**Edits to a Nanobody Facing a PemK/MazF Family Toxin**

The target is the type II toxin-antitoxin system PemK/MazF family toxin from *Neglectibacter timonensis*.

Target sequence, possibly one domain of the protein: MIDVTIQTGDMYWCDLGAGGDSDKIRKMRPVIVVKCEQNSTLAHVVPLTGNPHKPRNLRHITIMGYGLHKPSTTLIEQVCLVEKASLNGRIGSIRGTEELEQILTCLAQYFSPDAA

Starting nanobody, numbered straight along the chain: QVQLVETGGGSVQAGDSLTLSCAASERISSFNRVGWYRQVPGKEREPVAALLIADDATNYADSVEGRFTISRDNAKNTMYLRMSSLKPEDTAVYYCAAVRLSSSGTLRYYWGQGTQVTVSS

The predicted pose of the binder on its target:
Amino acid sequence: MIDVTIQTGDMYWCDLGAGGDSDKIRKMRPVIVVKCEQNSTLAHVVPLTGNPHKPRNLRHITIMGYGLHKPSTTLIEQVCLVEKASLNGRIGSIRGTEELEQILTCLAQYFSPDAA
Amino acid sequence: QVQLVETGGGSVQAGDSLTLSCAASERISSFNRVGWYRQVPGKEREPVAALLIADDATNYADSVEGRFTISRDNAKNTMYLRMSSLKPEDTAVYYCAAVRLSSSGTLRYYWGQGTQVTVSS
């Protein structure tokens, strides 16, 4: 038995639960945990992609290393809520890094009333 | 104490099929997630397939989608990984895992001992 505590900045393989593909078959995607409370079954995550297509007027931060096999770009506009149980396998963590601070800043700006 | 035992590993040729089994000492329904992972020497263990207990949804790594199927048999307390169209790059030690979310919000992983799958070209 191994206990894993989920923390902000941790990266996981995750089933994002979007019921788009052929009934209930889903793909695992890498995600970063951006908000997580200790006594909740839920966490907020931002997906990562190796093949980014930038929307206009959004800044995506790219992460290299930390257990990732390739450069991976944060899709901050796709921030979503998941069950912690959907976090399949830990990739690594950017906790305590400037990259995490930049991602959280971009999220805050994304939700700004004047960020249209 | 939760125990998981993998069986069904072996050596096969590329293009063959193989089914792995994982017998659990507790009811599969007592977990939040069950799944299969694999590890190649010198690399970290990676997820292959998972089944979420609450809604029976399945998910797969890109490298195995369309070729592998996870399933369970609750009466036998067993989960399965059906692997078809096997490739040499599928060679690894395969581990089953069961995951329970604790009251403190941690993921508790229970692991099997692993079973070797070797795919020759």
């Amino acid at each position: 038995m191994i206990d894993v505590t989920i923390q902000t900045g941790d990266m996981y393989w995750c089933d994002l639960g979007a019921g788009g593909d052929s009934d209930k078959i889903r793909k695992m995607r890498p995600v970063i945990v951006v908000k997580c409370e200790q006594n909740s079954t839920l966490a907020h995550v931002v997906p990562l992609t190796g093949n980014p297509h930038k929307p206009r007027n959004l800044r995506h931060i790219t992460i290299m290393g930390y257990g990732l096999h390739k450069p991976s770009t944060t899709l901050i506009e796709q921030v979503c809520l998941v069950e912690k149980a959907s976090l399949n396998g830990r990739i690594g963590s950017i906790r305590g890094t400037e990259e995490l601070e930049q991602i959280l800043t971009c999220l805050a700006q994304y939700f700004s009333p004047d960020a249209a | 104490q939760v125990q998981l035992v993998e069986t069904g590993g072996g050596s096969v040729q590329a293009g063959d099929s193989l089914t792995l089994s994982c017998a659990a000492s507790e009811r599969i329904s007592s977990f939040n997630r069950v799944g299969w992972y694999r590890q190649v020497p010198g690399k970290e263990r990676e997820p292959v397939a998972a089944l979420l207990i609450a809604d029976d949804a399945t998910n797969y790594a890109d490298s195995v989608e369309g070729r592998f199927t996870i399933s369970r048999d609750n009466a036998k307390n067993t989960m399965y990984l059906r692997m078809s169209s096997l490739k040499p790059e599928d060679t690894a030690v395969y581990y089953c895992a069961a995951v329970r979310l604790s009251s403190s919000g941690t993921l508790r992983y229970y692991w099997g001992q692993g079973t070797q799958v070797t795919v020759s070209s």

Structures and outcomes alike are computed, not measured: they come from a model's own scoring of the interfaces it predicts, and whether any of these designs really binds is unknown.

1. What happens if two arginines enter CDR3 at once? The first candidate makes G105R/Y109R on the starting design, which is the first incumbent. Gly105 only grazes the target's Ile6, Gln38, Ser40 and Lys84. Tyr109 does much more: its backbone pairs with the backbone of the target's Ile2, its side chain lies against Val4, and it hydrogen-bonds to the backbone of Leu87 and Asn88. The candidate is predicted to bind far more weakly, so the incumbent stays. The model finds no placement it trusts, so new contacts can't be read. Two added positive charges, one of them near the target's Lys84, probably don't help, but the pair can't be split into separate blame.

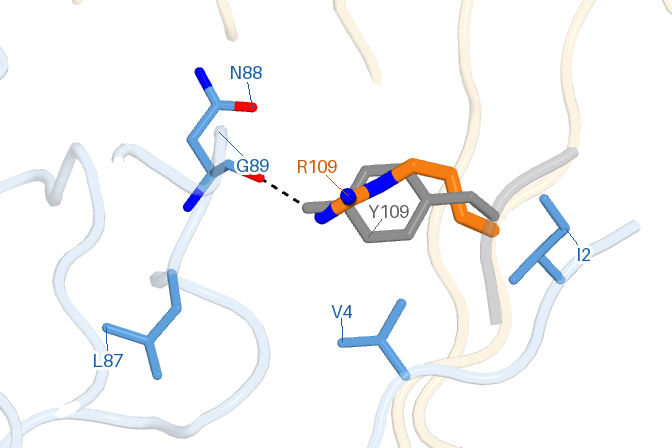
Y109R in close-up, with the old side chain gray, the new one orange and the target's Ile2, Val4, Leu87, Asn88 and Gly89 blue. Only one of the repeated predictions is pictured each time, with dashes for its possible hydrogen bonds; the description keeps to bonds found in a majority of the models.

2. Suppose position 109 stays aromatic. Is any large ring good enough? Y109W tests this alone in CDR3, replacing the tyrosine that rests on the target's Val4 and hydrogen-bonds to the backbone of Leu87 and Asn88. This candidate too is predicted to bind far more weakly, and the incumbent is kept. The modelled pose is too uncertain to show what Trp109 touches. Tryptophan is bulkier than tyrosine and has no hydroxyl, and either difference could matter here.

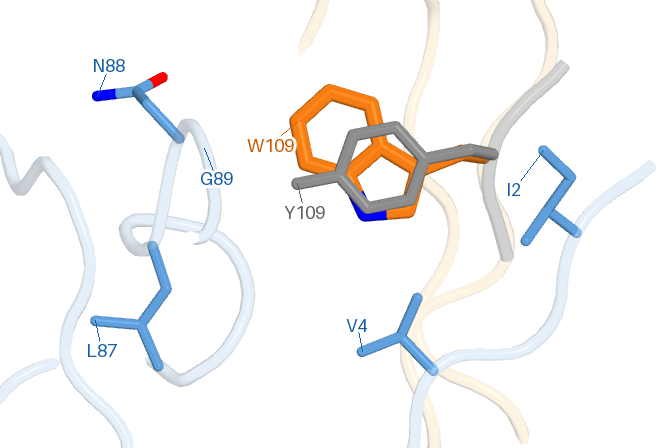
Y109W in close-up, with the target's Ile2, Val4, Leu87, Asn88 and Gly89.

3. Would a bigger greasy side chain cover more of the target from position 107? The edit is L107W, also in CDR3. Leu107 lies against the target's Ile6 and Lys84, while its backbone pairs with that of Val4. With tryptophan there, the candidate is predicted to bind far more weakly, and the leucine remains. No dependable pose emerges. The likely trouble is size: tryptophan is much larger than leucine, and the space beside Ile6 and Lys84 may not admit it.

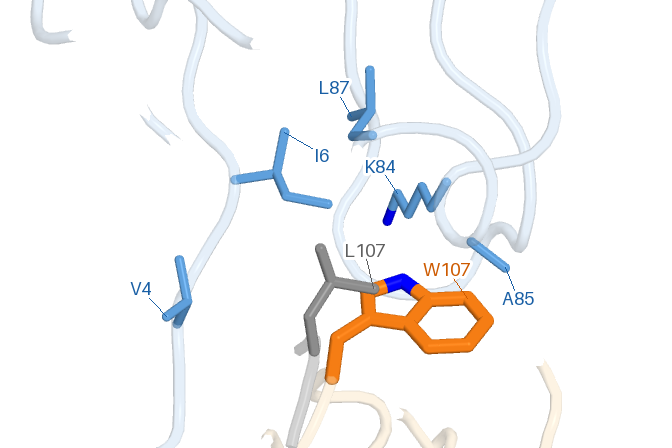
L107W in close-up, the variant laid onto the earlier design's pose, with the target's Val4, Ile6, Lys84, Ala85 and Leu87.

4. Can a greasy residue stand in for an arginine in CDR1? R33I asks exactly that. Arg33 hydrogen-bonds to the backbone of the target's Ala85, Leu87 and Asn88, and both bonds to and rests on the Asn88 side chain. The edit costs a great deal: the candidate is predicted to bind far more weakly, and Arg33 stays. The new contacts are unresolved, but isoleucine's side chain can't form hydrogen bonds, so it presumably leaves those partners unsatisfied.

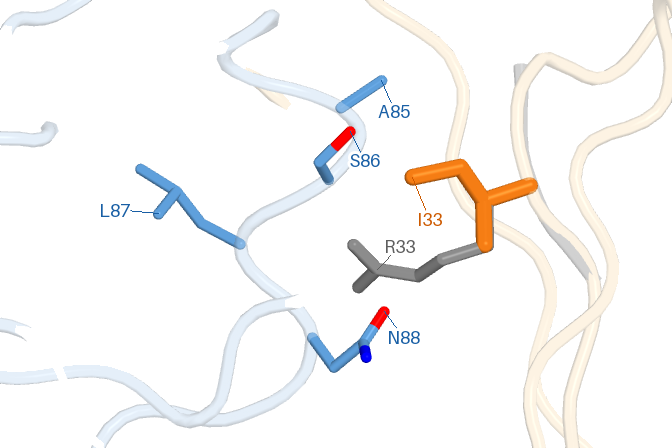
R33I in close-up, the variant laid onto the earlier design's pose, with the target's Ala85, Ser86, Leu87 and Asn88.

5. Is it the particular shape of isoleucine that matters, or its greasy character? R33L changes the shape and keeps the character, giving up the same arginine contacts with the target's Ala85, Leu87 and Asn88. Again the candidate is predicted to bind far more weakly, and the incumbent holds. The model commits to no clear arrangement. Since leucine is as unable to hydrogen-bond as isoleucine, the missing polarity and charge look like the shared cause.

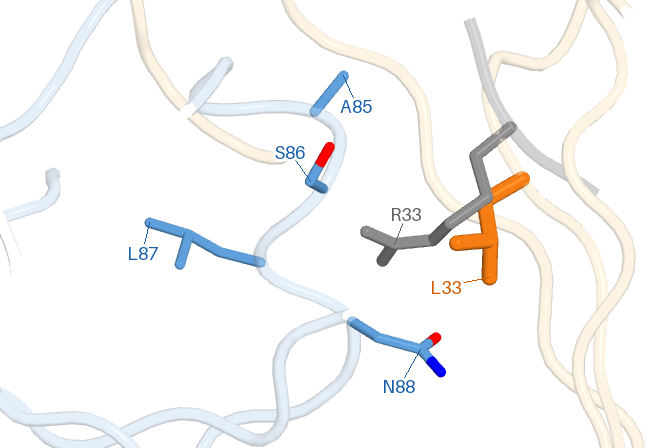
R33L in close-up, with the target's Ala85, Ser86, Leu87 and Asn88.

6. How much can a side chain matter if it only skims the target? Leu52, in CDR2, makes slight contact with the target's Asp15, Arg26, Ala85 and Ser86, and the edit is L52S. The candidate is predicted to bind more weakly, though not by the large margin seen so far, and Leu52 stays. The pose is again unreliable. Serine is smaller and more polar, so a little greasy cover near Ala85 has probably gone.

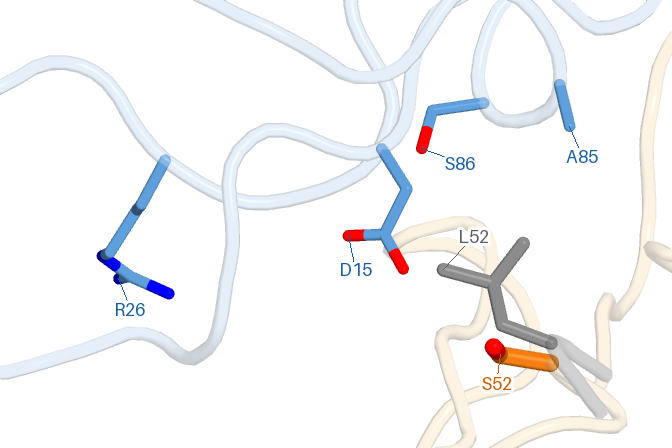
L52S in close-up, with the target's Asp15, Arg26, Ala85 and Ser86.

7. Back to position 109: could a polar chain without a ring do tyrosine's work? Y109Q keeps the ability to hydrogen-bond, as Tyr109 does to the backbone of the target's Leu87 and Asn88, but gives up the aromatic face resting on Val4. This candidate is predicted to bind far more weakly, and the incumbent is unchanged. No trustworthy contacts can be reported for Gln109. Polarity alone, it seems, doesn't replace the tyrosine.

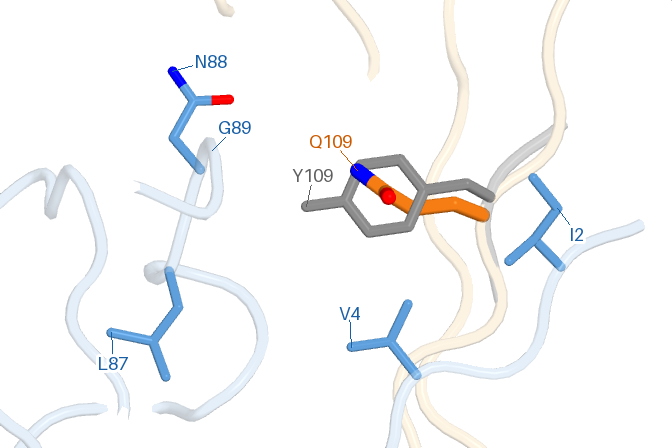
Y109Q in close-up, with the target's Ile2, Val4, Leu87, Asn88 and Gly89.

8. And if the greasy part is kept and the polar part dropped? Y109V sets a small greasy residue where Tyr109 meets the target's Val4 and bonds to the backbone of Leu87 and Asn88. The answer is another large drop: the candidate is predicted to bind far more weakly, and Tyr109 remains. The pose is left in doubt. Valine offers neither a ring nor a hydrogen-bonding side chain, which may be why it falls short.

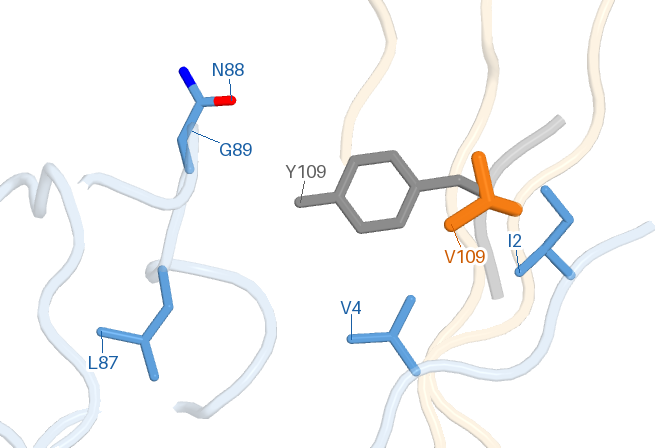
Y109V in close-up, with the target's Ile2, Val4, Leu87, Asn88 and Gly89.

9. Tyrosine carries a hydroxyl, and so does serine. Is the hydroxyl enough? Y109S removes the ring that reaches the target's Val4 and leaves a short polar side chain near Leu87 and Asn88. It isn't enough here: the candidate is predicted to bind far more weakly, and the incumbent stands. The model offers no firm contacts for Ser109. Its hydroxyl sits on a much shorter side chain, which probably can't cover the same ground.

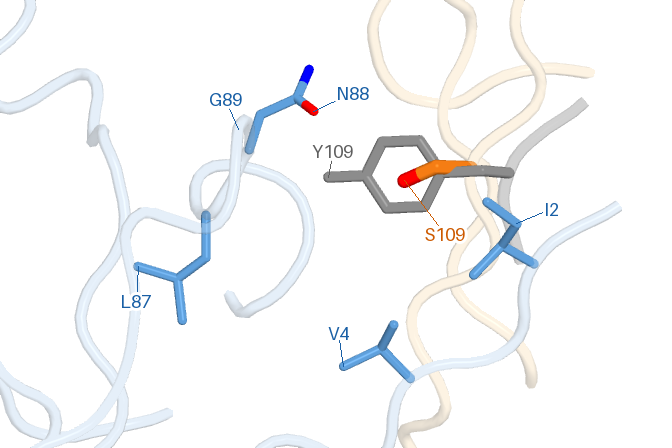
Y109S in close-up, with the target's Ile2, Val4, Leu87, Asn88 and Gly89.

10. What is one salt bridge worth at the edge of CDR2? Asp55 pairs with the target's Arg26, and D55S replaces its charge with a small neutral group. The candidate is predicted to bind more weakly, by a plain margin, so Asp55 is kept. The new pose is not settled. Serine can't form a salt bridge, and losing that attraction to Arg26 is the simplest explanation.

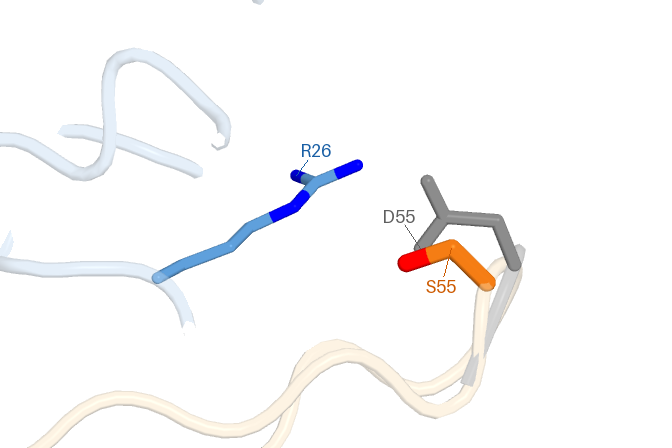
D55S in close-up, with the target's Arg26.

11. Now take a busy CDR2 residue and shorten it. What should N59S do? Asn59 hydrogen-bonds to the target's Asp15 and Asn88 and lies against Asp15, Arg26, Lys27 and Met28. The candidate is predicted to bind far more tightly, and N59S is carried forward in a new incumbent. Yet Ser59 itself touches less, keeping only Asp15 and Arg26. Elsewhere, Arg33 now rests on the target's Ala85 and Leu52 on Ala85 and Ser86, while Asn32 leaves Ala85. A smaller side chain may let its neighbors settle closer, but the contacts don't fully account for so large a gain.

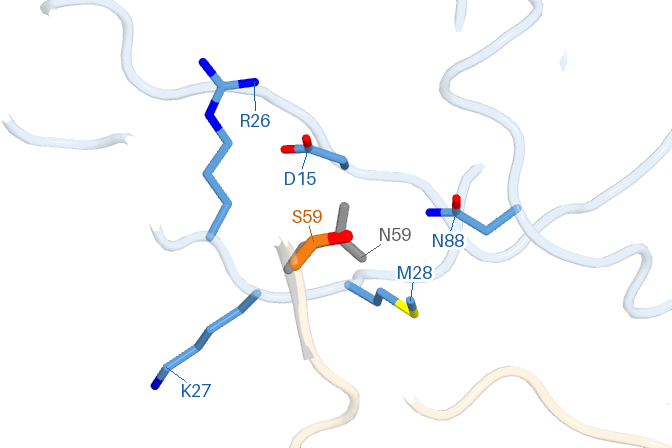
N59S in close-up, with the target's Asp15, Arg26, Lys27, Met28 and Asn88.

12. Can a long charged side chain improve on a tiny one at position 57? In the incumbent, Ala57 of CDR2 sits against the target's Arg26, and the edit is A57R. The candidate is predicted to bind more weakly, so alanine stays. Arg57 still lies against Arg26, but now two positive charges are close together, and their repulsion is a likely cost.

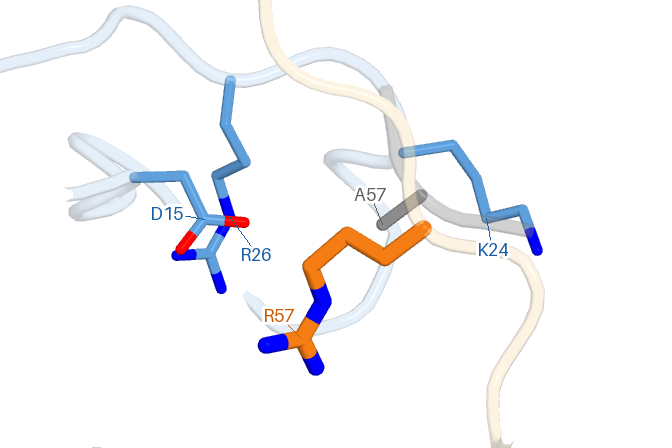
A57R in close-up, with the target's Asp15, Lys24 and Arg26.

13. Does the same arginine fare differently with a new neighbor? This candidate makes D55K/A57R together. In the incumbent, Asp55 barely reaches the target's Arg26, its earlier salt bridge no longer present, and Ala57 rests on that same arginine. The pair is predicted to bind more tightly, and both edits are carried forward. Lys55 forms a salt bridge with the target's Glu83, and Arg57 forms one with Asp15, though it remains near Arg26. These two attractions may outweigh the repulsion. A57R didn't help alone and D55K is untested alone, so the credit belongs to the pair.

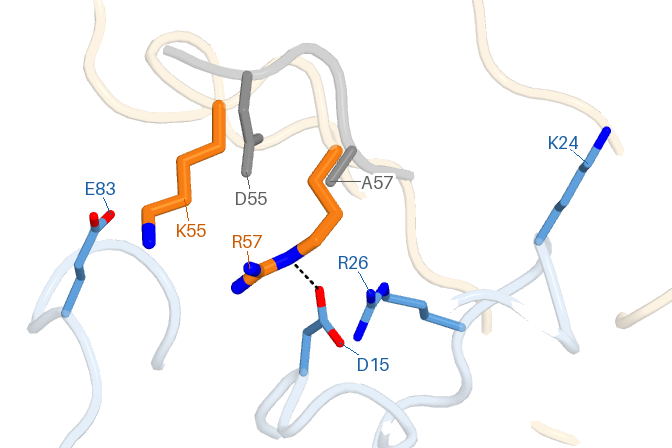
D55K/A57R in close-up, with the target's Asp15, Lys24, Arg26 and Glu83.

14. If greasy residues fail at position 33, will another positive charge serve? R33K tries it. In the incumbent, Arg33 hydrogen-bonds to the backbone of the target's Ala85, Leu87 and Asn88 and to the Asn88 side chain, and lies against Ala85 and Asn88. The candidate is predicted to bind about as tightly, so the incumbent keeps its arginine. Lys33 retains the bonds to Ala85, Leu87 and the Asn88 side chain, but loses some of the contact with Asn88. Elsewhere, Gly105 gains a backbone hydrogen bond to Lys84, and Trp111 meets Ile2. A long, positively charged side chain seems to be what the two residues share.

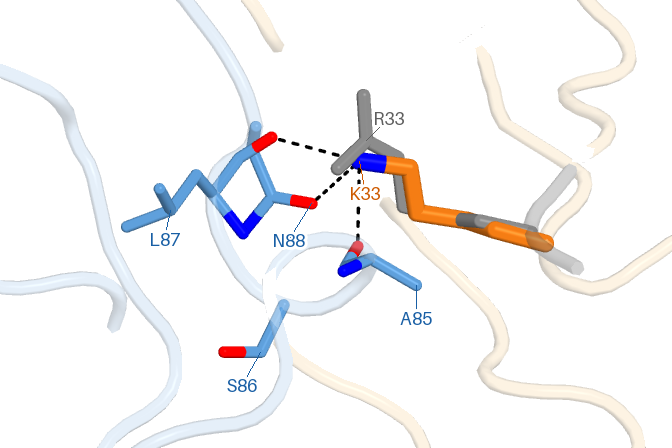
R33K in close-up, with the target's Ala85, Ser86, Leu87 and Asn88.

15. Can an edit matter where nothing is touched? Arg100, in CDR3, has no steady contact with the target, and R100H changes it to histidine. The candidate is predicted to bind more tightly, and R100H joins the incumbent. His100 has no steady contact either, and the only listed change is a loss, Thr106 moving off the target's Val4. The contacts don't explain this gain.

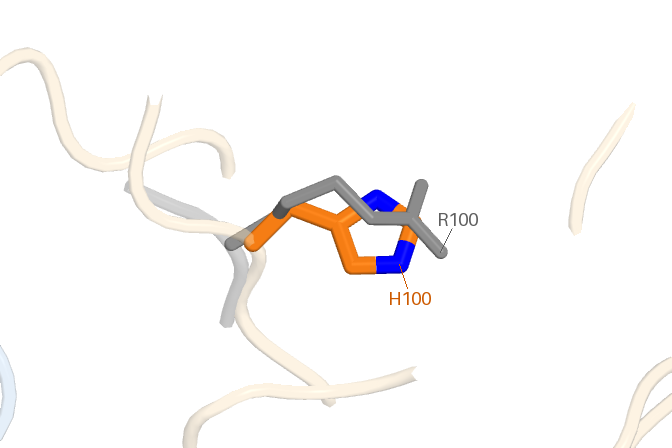
R100H in close-up, with no target residue near enough to be drawn.

16. What does a rigid residue do in the middle of CDR2? The edit is D56P, at an aspartate that only brushes the target's Lys24. The candidate is predicted to bind more weakly, and Asp56 stays. Pro56 brushes Ser22 instead. Next door, Thr58 loses its hydrogen bonds to the backbone of Lys24, and Arg57 leaves Lys24 to lie against Asp15. Proline's stiffness may disturb the loop, and a negative charge near Lys24 is lost as well.

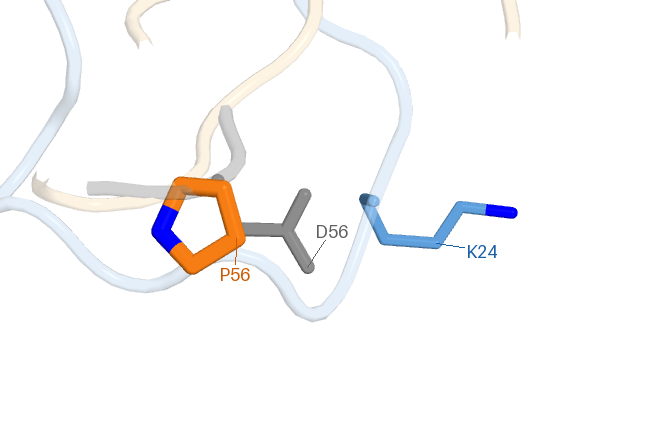
D56P in close-up, with the target's Lys24.

17. Could an aromatic residue in CDR1 and a polar one in CDR2 remake this patch together? The last candidate makes R33Y/L52H. In the incumbent, Arg33 hydrogen-bonds to the backbone of the target's Ala85 and Leu87 and rests on Ala85 and Asn88, while Leu52 rests on Ala85. The candidate is predicted to bind far more weakly, and neither edit is kept. Tyr33 does find contacts, bonding to Asp15 and lying against Asp15, Ala85, Ser86 and Asn88, and His52 bonds to Glu83. But Lys55 loses its salt bridge with Glu83, and Arg33's charge is gone. Those losses may outweigh the gains, though the two edits can't be judged separately.

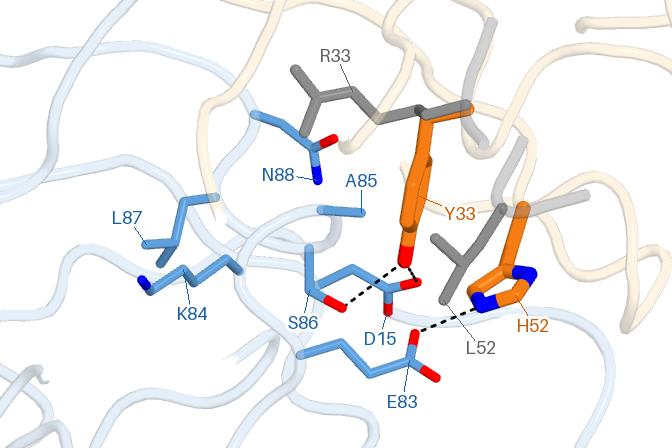
R33Y/L52H in close-up, with the target's Asp15, Glu83, Lys84, Ala85, Ser86, Leu87 and Asn88.

The overall best is therefore the incumbent from the fifteenth candidate, the starting design with N59S, D55K, A57R and R100H. It is predicted to bind far more tightly than the start.

Final nanobody: QVQLVETGGGSVQAGDSLTLSCAASERISSFNRVGWYRQVPGKEREPVAALLIAKDRTSYADSVEGRFTISRDNAKNTMYLRMSSLKPEDTAVYYCAAVHLSSSGTLRYYWGQGTQVTVSS

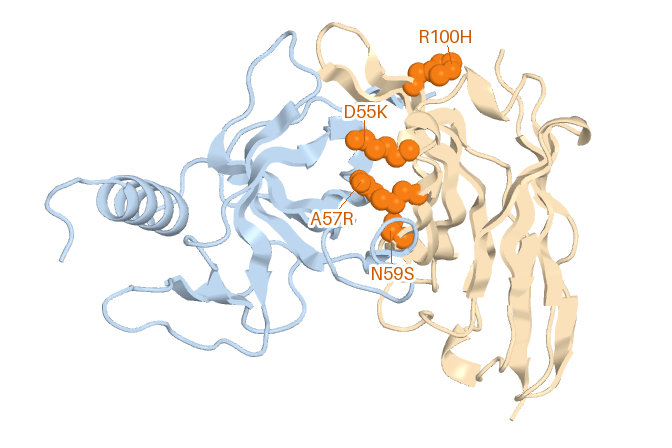
The whole final complex, with the target pale blue, the binder pale orange and the side chains that differ from the start shown as orange spheres.

What, then, does this target want from a binder? The predictions favor tyrosine at 109 above all, where a ring meets the target's Val4 and a polar tip serves the backbone nearby; arginine, tryptophan, glutamine, valine and serine all fall far short, though arginine was tried only alongside G105R. At 33 they favor a long, positively charged side chain facing Ala85, Leu87 and Asn88. Lysine does about as well as arginine, while isoleucine and leucine do not, and tyrosine fails in company with L52H. Leucine suits 107, where tryptophan is probably too large, and 52, where serine is worse and histidine was tried only in a pair.

In CDR2, charge needs matching to the target's mixed surface. Lys55 with Glu83 and Arg57 with Asp15 are favored as a pair, whereas Arg57 alone, near Arg26, is not. Serine suits 59, and aspartate is better kept than proline at 56. Histidine at 100 is favored for reasons the contacts don't show. Other modelled contacts, such as Arg108 with Asp3 and Pro47 against Trp13 and Met28, were never varied, so their worth is untested. What to avoid, on these predictions, is greasy replacement of Arg33, any tested substitute for Tyr109, and a positive charge placed by Arg26 without acidic partners to repay it.